Design review of a minibinder against a Mor transcription activator domain-containing protein

The target is a Mor transcription activator domain-containing protein from Alphaproteobacteria.

Target sequence: MTLPRPIGAIARFAQIIGPEAAFRLAEAHGGTRVYVPHKAAGSDLAKIIGDDAAALMTTEWQGVQVKIPVAREWRCVTYRSRGDTYDDIALRLGCDISTVHKILRAQQMTHVQLDFFPADLRP

Starting binder: QEEYENLSEEAFEAFIDEFEDDLETDFSIYLQQNPELSEENLAEVYRRFARRNIRRIIRRRRRR

The two are predicted to dock like this:
Amino acid sequence: MTLPRPIGAIARFAQIIGPEAAFRLAEAHGGTRVYVPHKAAGSDLAKIIGDDAAALMTTEWQGVQVKIPVAREWRCVTYRSRGDTYDDIALRLGCDISTVHKILRAQQMTHVQLDFFPADLRP
Amino acid sequence: QEEYENLSEEAFEAFIDEFEDDLETDFSIYLQQNPELSEENLAEVYRRFARRNIRRIIRRRRRR
Repeated sequence: MTLPRPIGAIARFAQIIGPEAAFRLAEAHGGTRVYVPHKAAGSDLAKIIGDDAAALMTTEWQGVQVKIPVAREWRCVTYRSRGDTYDDIALRLGCDISTVHKILRAQQMTHVQLDFFPADLRP
Repeated sequence: QEEYENLSEEAFEAFIDEFEDDLETDFSIYLQQNPELSEENLAEVYRRFARRNIRRIIRRRRRR
């Protein structure tokens, strides 16, 4: 229903552009650099994260190449909460299934991963 | 080691990027041990945690 609270490098992006946009950005470009255009409207970035989030990114980083975090743990927990299998999660993340097992075991030991962003997570 | 204690912002961002998975694993444990920190700005807490642990994290990876 809602995204779990991000706690890694992606948390800064979620704070600036919102958690839903940050999640989409990590899915599309995690681990790569993204050029943040001076004009958000009509940009490839806006097509991925939406006009509002793209405008917030231009305000923060216009004209800069920004490295997007992979957010592997955050995405892993999110996919699992949506009912994805361990195999599906491994495929989406591009990692070994043992990595998925390790992440999910570790997440059972921390209650912080279950916090929510209620307002920013709704369509 | 000493080069990591007074990192420029650019070098620190490179550290964050290179060691993202290591940091997130360690930080999850840190939050579990310090649950009161969940009430703070976690983006700021994470960066502070990363700065304090640069040497330890780099040493651990080198042993592998």

All structures and binding effects described here are computed, and none has been measured.

Step 1, Ser38→Trp/Ala43→Met, is predicted to be very damaging. In the starting binder, which is the first incumbent, the backbone of Ser38 hydrogen-bonds to target Arg5, and Ala43 rests against target Ala11 and Arg12. The variant cannot be placed reliably. Both swaps enlarge a small residue near the target, so crowding is plausible, though either could be responsible.

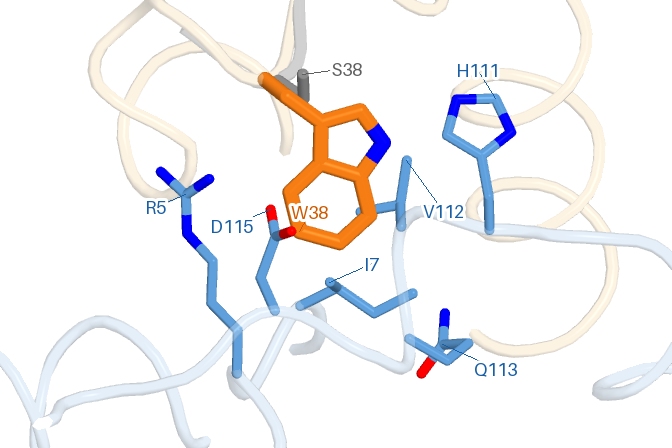
Ser38→Trp overlaid on the earlier pose near target Arg5, Ile7 and His111, with the old side chain gray, the new one orange and target residues blue. The close-ups each come from a single predicted structure, whose polar contacts are dashed; some don't hold up in repeat predictions, and the text doesn't count them.

Step 2, Glu24→Asp/Leu31→Lys, ranks much worse and yields no dependable model of the complex. Binder Glu24 lies against target Gly8, close to the like charge of Glu73, while binder Leu31 covers target Ile7. The first swap shortens an acid and the second puts a charge against a hydrophobic side chain, which is usually costly.

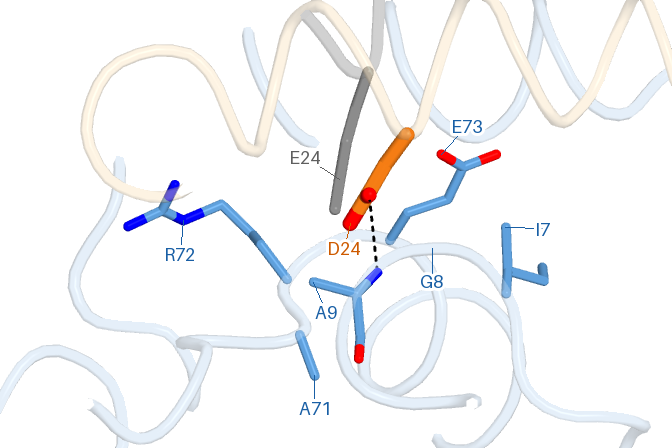
Glu24→Asp, with target Gly8, Ala9 and Glu73.

With Glu24→Arg/Glu40→Asp in step 3, the modelled interaction gets far weaker and the binder's position becomes uncertain. Arginine might be expected to pair with target Glu73, but it may be too long for the space beside Gly8. Binder Glu40 bonds to target Arg5 through its backbone, which aspartate shares, although a loop swap can still alter that backbone's shape.

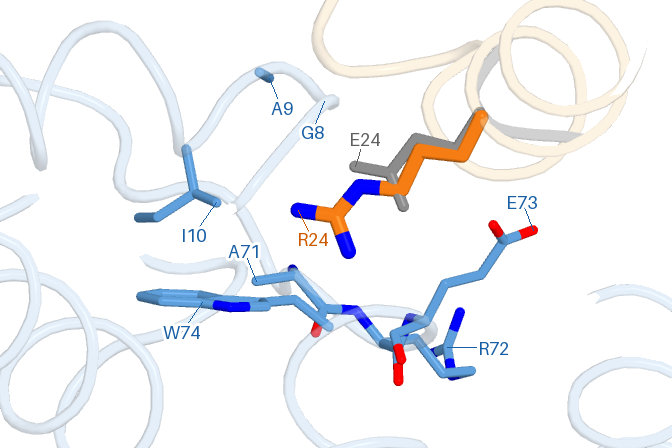
Glu24→Arg laid onto the earlier pose, with target Gly8, Arg72 and Glu73.

Step 4 makes Glu13→Asn/Asn41→Tyr and is predicted to bind worse. The swaps remove the charge behind binder Glu13's salt bridge with target Arg12 and the amide with which binder Asn41 hydrogen-bonds to target Gln15. With no trustworthy pose, the cost cannot be divided between them.

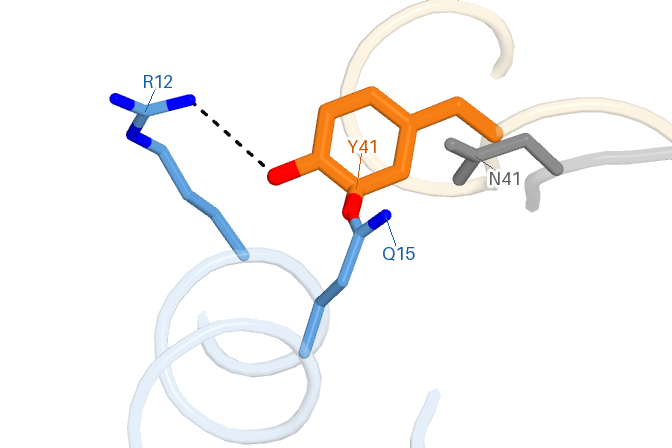
Asn41→Tyr, with target Arg12 and Gln15.

Ile16→Leu/Asn41→Ala, in step 5, is predicted to be harmful. Binder Ile16 only grazes target Ala9, and leucine makes no consistent contact. Alanine cannot keep the hydrogen bond to target Gln15, and the backbone bond from neighbouring Glu40 to target Arg5 also disappears. This suggests that Asn41 helps hold its loop against the target.

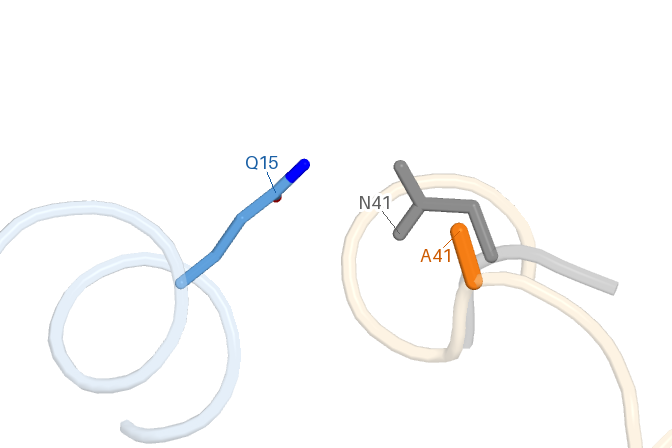
Asn41→Ala, with target Gln15.

Step 6, Glu24→Asp/Thr25→Ser, ranks better and becomes the incumbent. Asp24 stays against target Gly8, adds a hydrogen bond to the backbone of Ala9, and no longer sits close to the charge of Glu73. Ser25 brushes target Glu73 just as threonine did. Elsewhere, binder Glu20 gains contact with target Ala9, and binder Leu42 with target Ile7. The shorter acid probably lets the binder seat more closely, though Ser25 may contribute. Since Asp24 also appears in step 2, Lys31 is the likelier liability there.

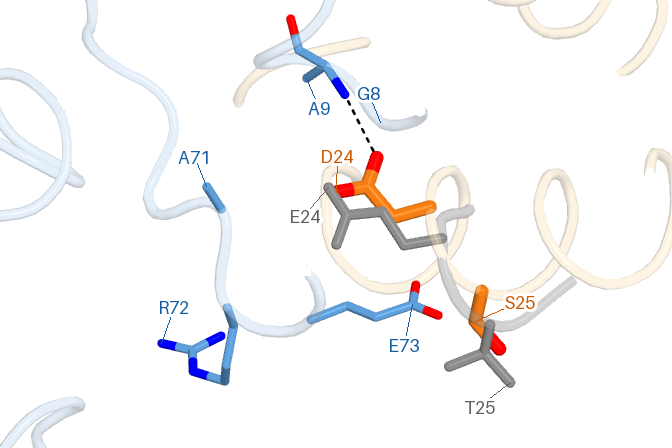
Glu24→Asp/Thr25→Ser, with target Gly8, Ala9 and Glu73.

Step 7 tries Glu13→Met/Asp24→Glu, and the modelled interaction gets much weaker. Methionine gives up the salt bridge with target Arg12 and finds no replacement. Glu24 keeps the bond to target Ala9, so that bond is not unique to aspartate, but it brings its charge back beside Glu73. The contacts just gained by binder Glu20 and Leu42 vanish, consistent with the acid's length affecting the wider fit.

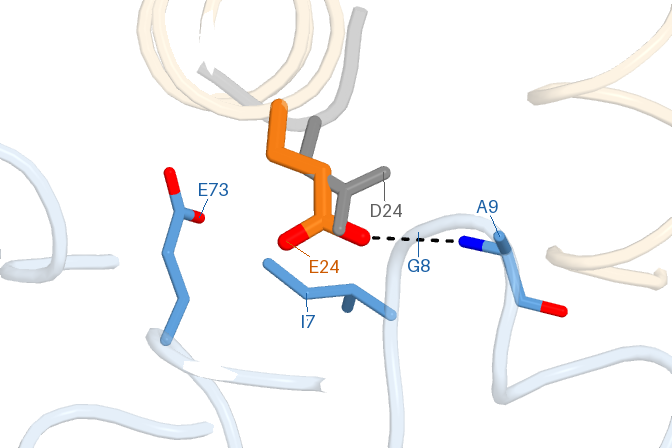
Asp24→Glu, with target Ile7, Gly8, Ala9 and Glu73.

In step 8, Asp17→Tyr/Tyr46→Asn is predicted to be severely damaging, and the binder finds no clear placement. In the incumbent, Asp17 touches target Lys67 and Tyr46 lies across target Gly8 and Ala9. Such small residues leave a flat surface that suits an aromatic ring and that asparagine would cover poorly. Tyr17 may carry a cost of its own.

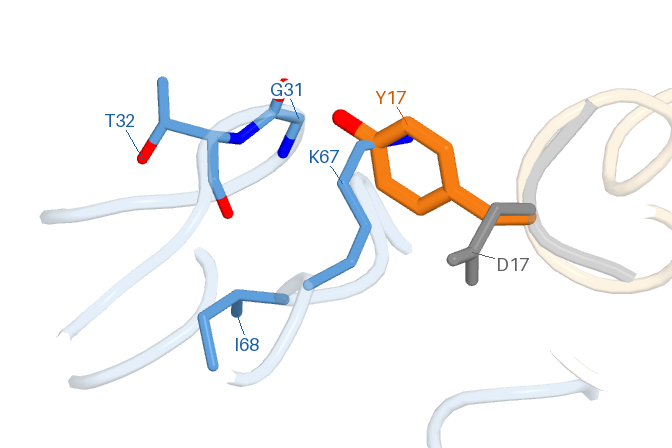
Asp17→Tyr laid onto the earlier pose, with target Gly31, Thr32, Lys67 and Ile68.

Step 9, Asp17→Trp/Gln32→Ala, is predicted to be advantageous, and both swaps carry forward. Where aspartate reached only target Lys67, tryptophan also spreads over the strand residues Gly31 and Thr32 and hydrogen-bonds to the backbone of Ile68. Its broad ring and NH donor appear well matched to this patch. Binder Ala32 sits against target Thr110, which glutamine scarcely reached in the previous incumbent, so either swap may contribute.

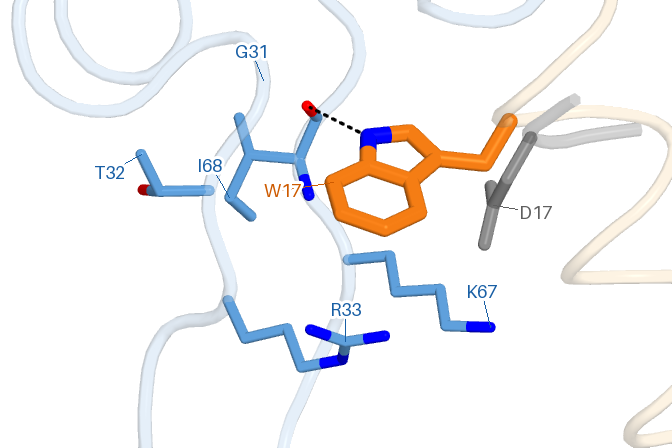
Asp17→Trp, with target Gly31, Thr32, Lys67 and Ile68.

Asp21→Gly/Phe27→Ala, in step 10, ranks far worse and leaves the pose unresolved. The binder loses the acid that pairs with target Arg72 and the ring that covers target Ile7. Glycine may also loosen the binder's second helix, which carries both positions.

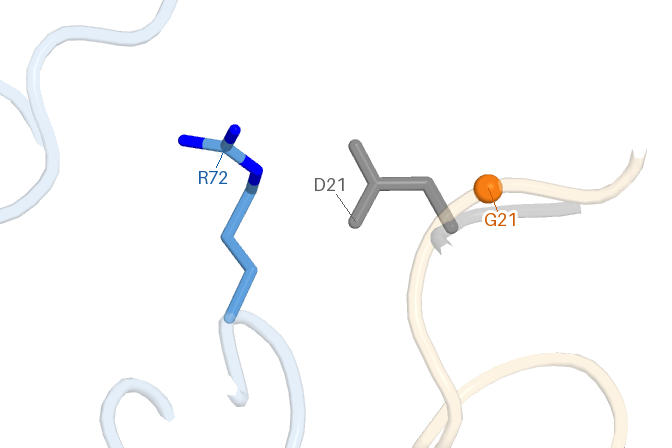
Asp21→Gly laid onto the earlier pose, with target Arg72.

Step 11, Glu20→Phe/Asp24→Gln, is predicted to bind much worse, with no credible docked arrangement. Binder Glu20 nestles against target Ala9, Pro69 and Val70 and hydrogen-bonds to the backbone of Val70 and Ala71. Phenylalanine cannot supply such side-chain bonds. Gln24 is both longer than aspartate and uncharged, so two polar anchors change together.

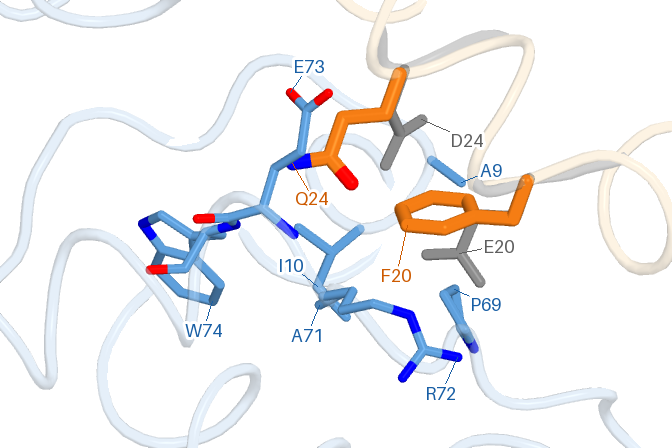
Glu20→Phe/Asp24→Gln laid onto the earlier pose, with target Ala9, Pro69, Ala71 and Glu73.

For step 12, Trp17→Asp/Asp24→Trp, the modelled interaction is far weaker and the binding position is again unclear. The binder gives up the ring lying over target Gly31, Thr32 and Lys67. It also puts the largest side chain where a short acid fits between target Gly8 and Glu73, probably with too little room.

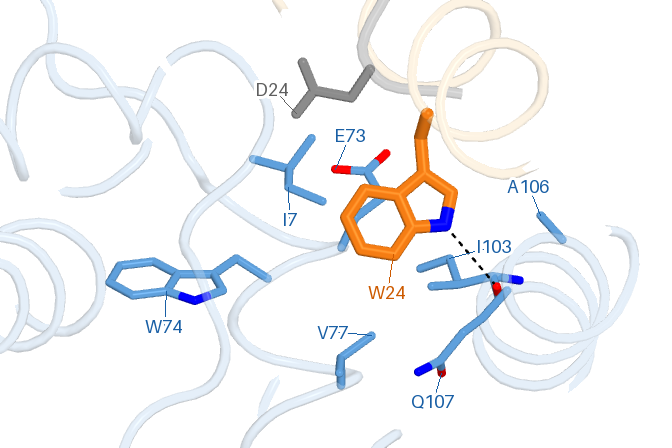
Asp24→Trp, with target Ile7, Glu73, Trp74 and Val77.

Step 13, Asp24→Asn/Arg47→Gly, is predicted to be very harmful and produces no reliable pose. The old contacts do not readily explain this, since asparagine keeps aspartate's size and removing binder Arg47 should ease repulsion from target Arg12. A charged acceptor may be preferred at the backbone of target Ala9, or glycine may destabilise the binder's fourth helix.

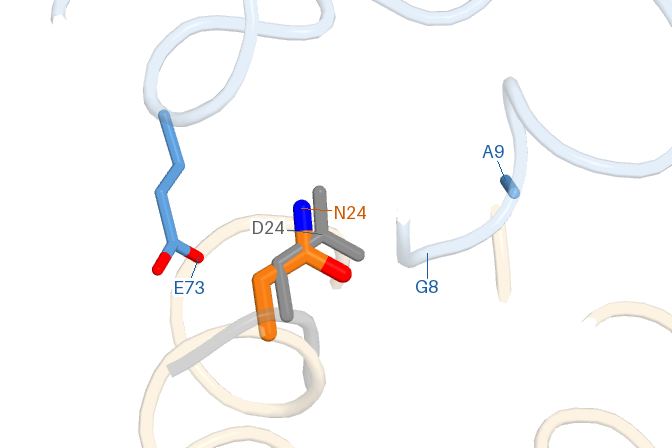
Asp24→Asn, with target Gly8, Ala9 and Glu73.

Step 14, Ile16→Arg/Trp17→Asp, ranks worse. Arg16 makes no lasting contact with the target. Asp17 retains only target Lys67, losing Gly31, Thr32 and the bond to Ile68, and the salt bridge from binder Glu13 to target Arg12 goes too. The result supports a role for Trp17, although the new arginine could also be drawing Glu13 away.

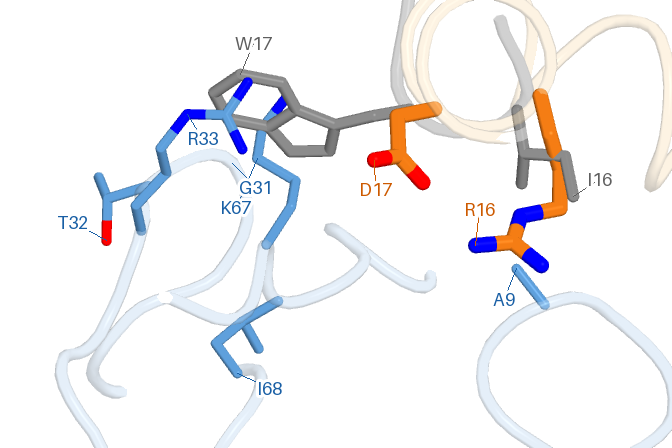
Ile16→Arg/Trp17→Asp, with target Ala9, Gly31, Thr32, Lys67 and Ile68.

With Asn41→His/Leu42→Ala in step 15, predicted binding is much worse. Histidine does not keep the bond to target Gln15. Binder Leu42 fits against target Arg5 and Ile7, whereas alanine only skims Arg5, Pro6 and Ala11. The binder shifts, so that its Glu20 loses target Ala9 and its Asp24 loses both Gly8 and the Ala9 bond. Changes here evidently reach the binder's second helix.

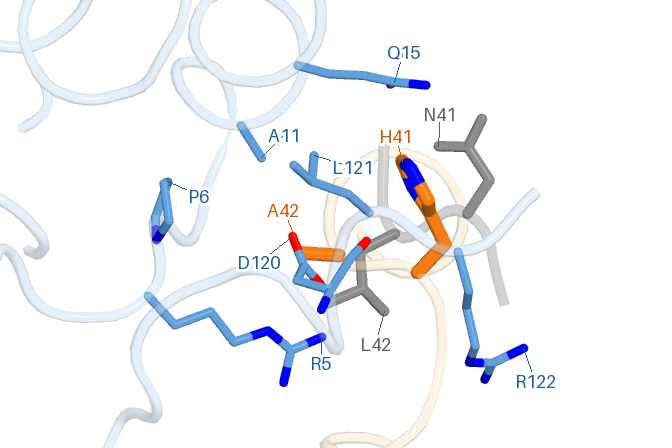
Asn41→His/Leu42→Ala, with target Arg5, Pro6, Ala11 and Gln15.

Step 16, Glu40→Ala/Leu42→Gly, is predicted to be strongly damaging. Binder position 40 has only marginal contact with target Arg5 before and after, while Gly42 loses Ile7 and hardly reaches Arg5. Binder Glu20 and Asp24 shed the same contacts as in step 15, and Asp24 now sits close to the charge of target Glu73. The repeated pattern suggests that bulk at position 42 keeps the binder seated.

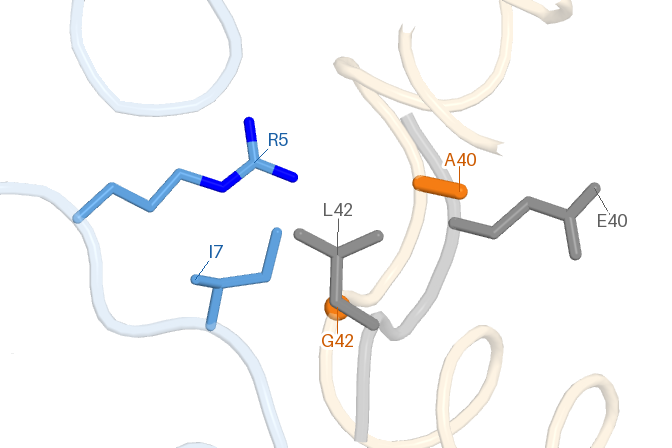
Glu40→Ala/Leu42→Gly, with target Arg5 and Ile7.

Trp17→Asp/Leu42→Gln, in step 17, ranks far worse. Asp17 again touches only target Lys67. Gln42 still lies against target Arg5 but loses Ile7, plausibly because a polar amide is a poor partner for isoleucine. The binder thus loses hydrophobic contact at separate sites.

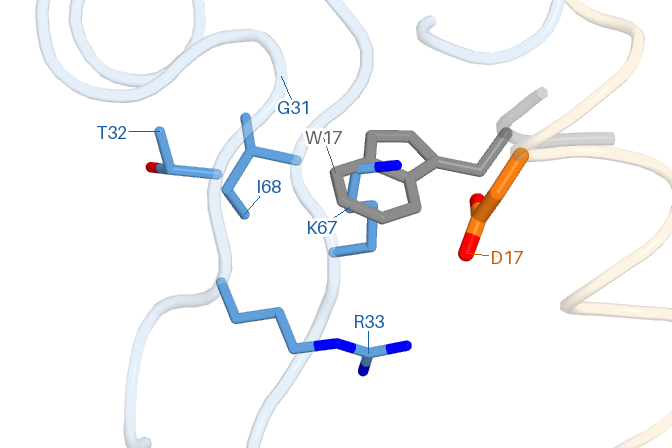
Trp17→Asp, with target Gly31, Thr32, Lys67 and Ile68.

In step 18, Leu42→Gln/Tyr46→Phe, the modelled interaction gets weaker. Phe46 covers target Gly8 and Ala9 as tyrosine does, whereas Gln42 makes only glancing contact with target Arg5, Pro6, Ile7 and Ala11. Glutamine is the likelier cause, though the missing hydroxyl is not tested alone. The drop is smaller than in step 17, which fits a benefit from keeping Trp17.

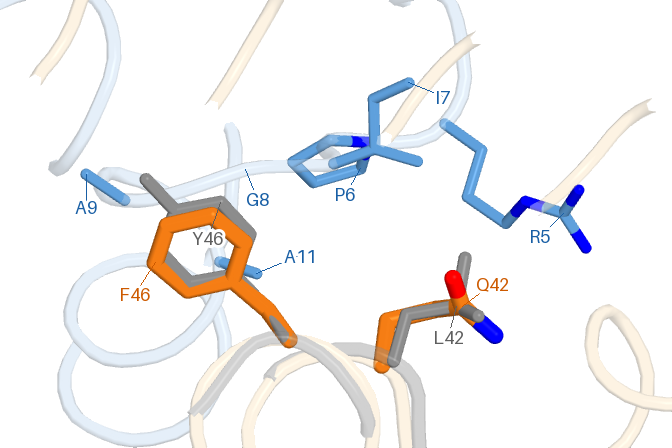
Leu42→Gln/Tyr46→Phe, with the old binder laid onto the new pose beside target Arg5, Ile7, Gly8 and Ala9.

Step 19, Gln1→Asp/Leu42→Met, is predicted to be helpful and becomes the incumbent. Binder position 1 has no stable target contact in either form. Met42 keeps leucine's contacts with target Arg5 and Ile7, and binder Glu40 regains its backbone bond to Arg5. The flexible hydrophobic chain may let the adjoining loop settle, though an indirect effect of Asp1 cannot be excluded.

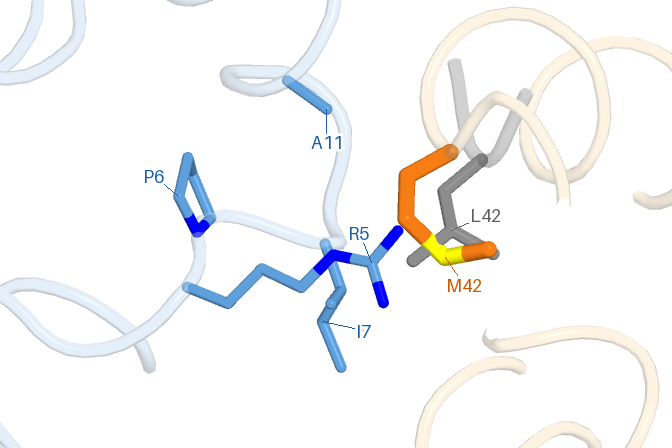
Leu42→Met, with target Arg5, Pro6, Ile7 and Ala11.

This design is the best overall. It carries Gln1→Asp/Asp17→Trp/Glu24→Asp/Thr25→Ser/Gln32→Ala/Leu42→Met, ranks far better than the start, and has a confidently predicted interface.

Final binder: DEEYENLSEEAFEAFIWEFEDDLDSDFSIYLAQNPELSEENMAEVYRRFARRNIRRIIRRRRRR

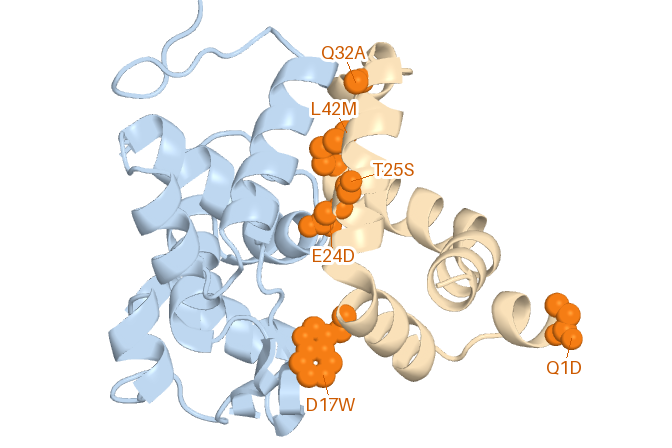
The final complex, with the target pale blue, the binder pale orange and the side chains that differ from the start as orange spheres.

Because every step changes a pair of residues, the preferences at individual positions are inferences. The predictions favor hydrophobic cover for the target loop from Arg5 to Gly8. Binder Phe27, Leu31 and Met42 gather around target Ile7, and position 42 does best with methionine or leucine. An aromatic ring at binder position 46 suits target Gly8 and Ala9, and tryptophan at 17 suits target Gly31, Thr32, Lys67 and Ile68. Alanines at binder positions 32 and 43 fit against target Thr110 and against Ala11 and Arg12, respectively.

The favored polar contacts depend on reach as well as charge. Binder Glu20 bonds to the backbone of target Val70 and Ala71, and the short Asp24 to that of Ala9. Binder Glu13 and Asp21 pair with target Arg12 and Arg72, and binder Asn41 bonds to target Gln15. In the final model, the backbone of binder Ser25 and the nearby Ser28 also bond to target Glu73, while the backbones of binder Ser38 and Glu40 hold target Arg5.

The predictions argue against longer or uncharged side chains at binder position 24, small or polar ones at 42, and a charge at 31. They also disfavor designs that give up the rings at 17, 27 or 46, or the polar anchors at 13, 20, 21 or 41. Binder Arg47 remains near the like charge of target Arg12, but the only replacement tried is glycine, so whether a helix-friendly neutral residue would help is open.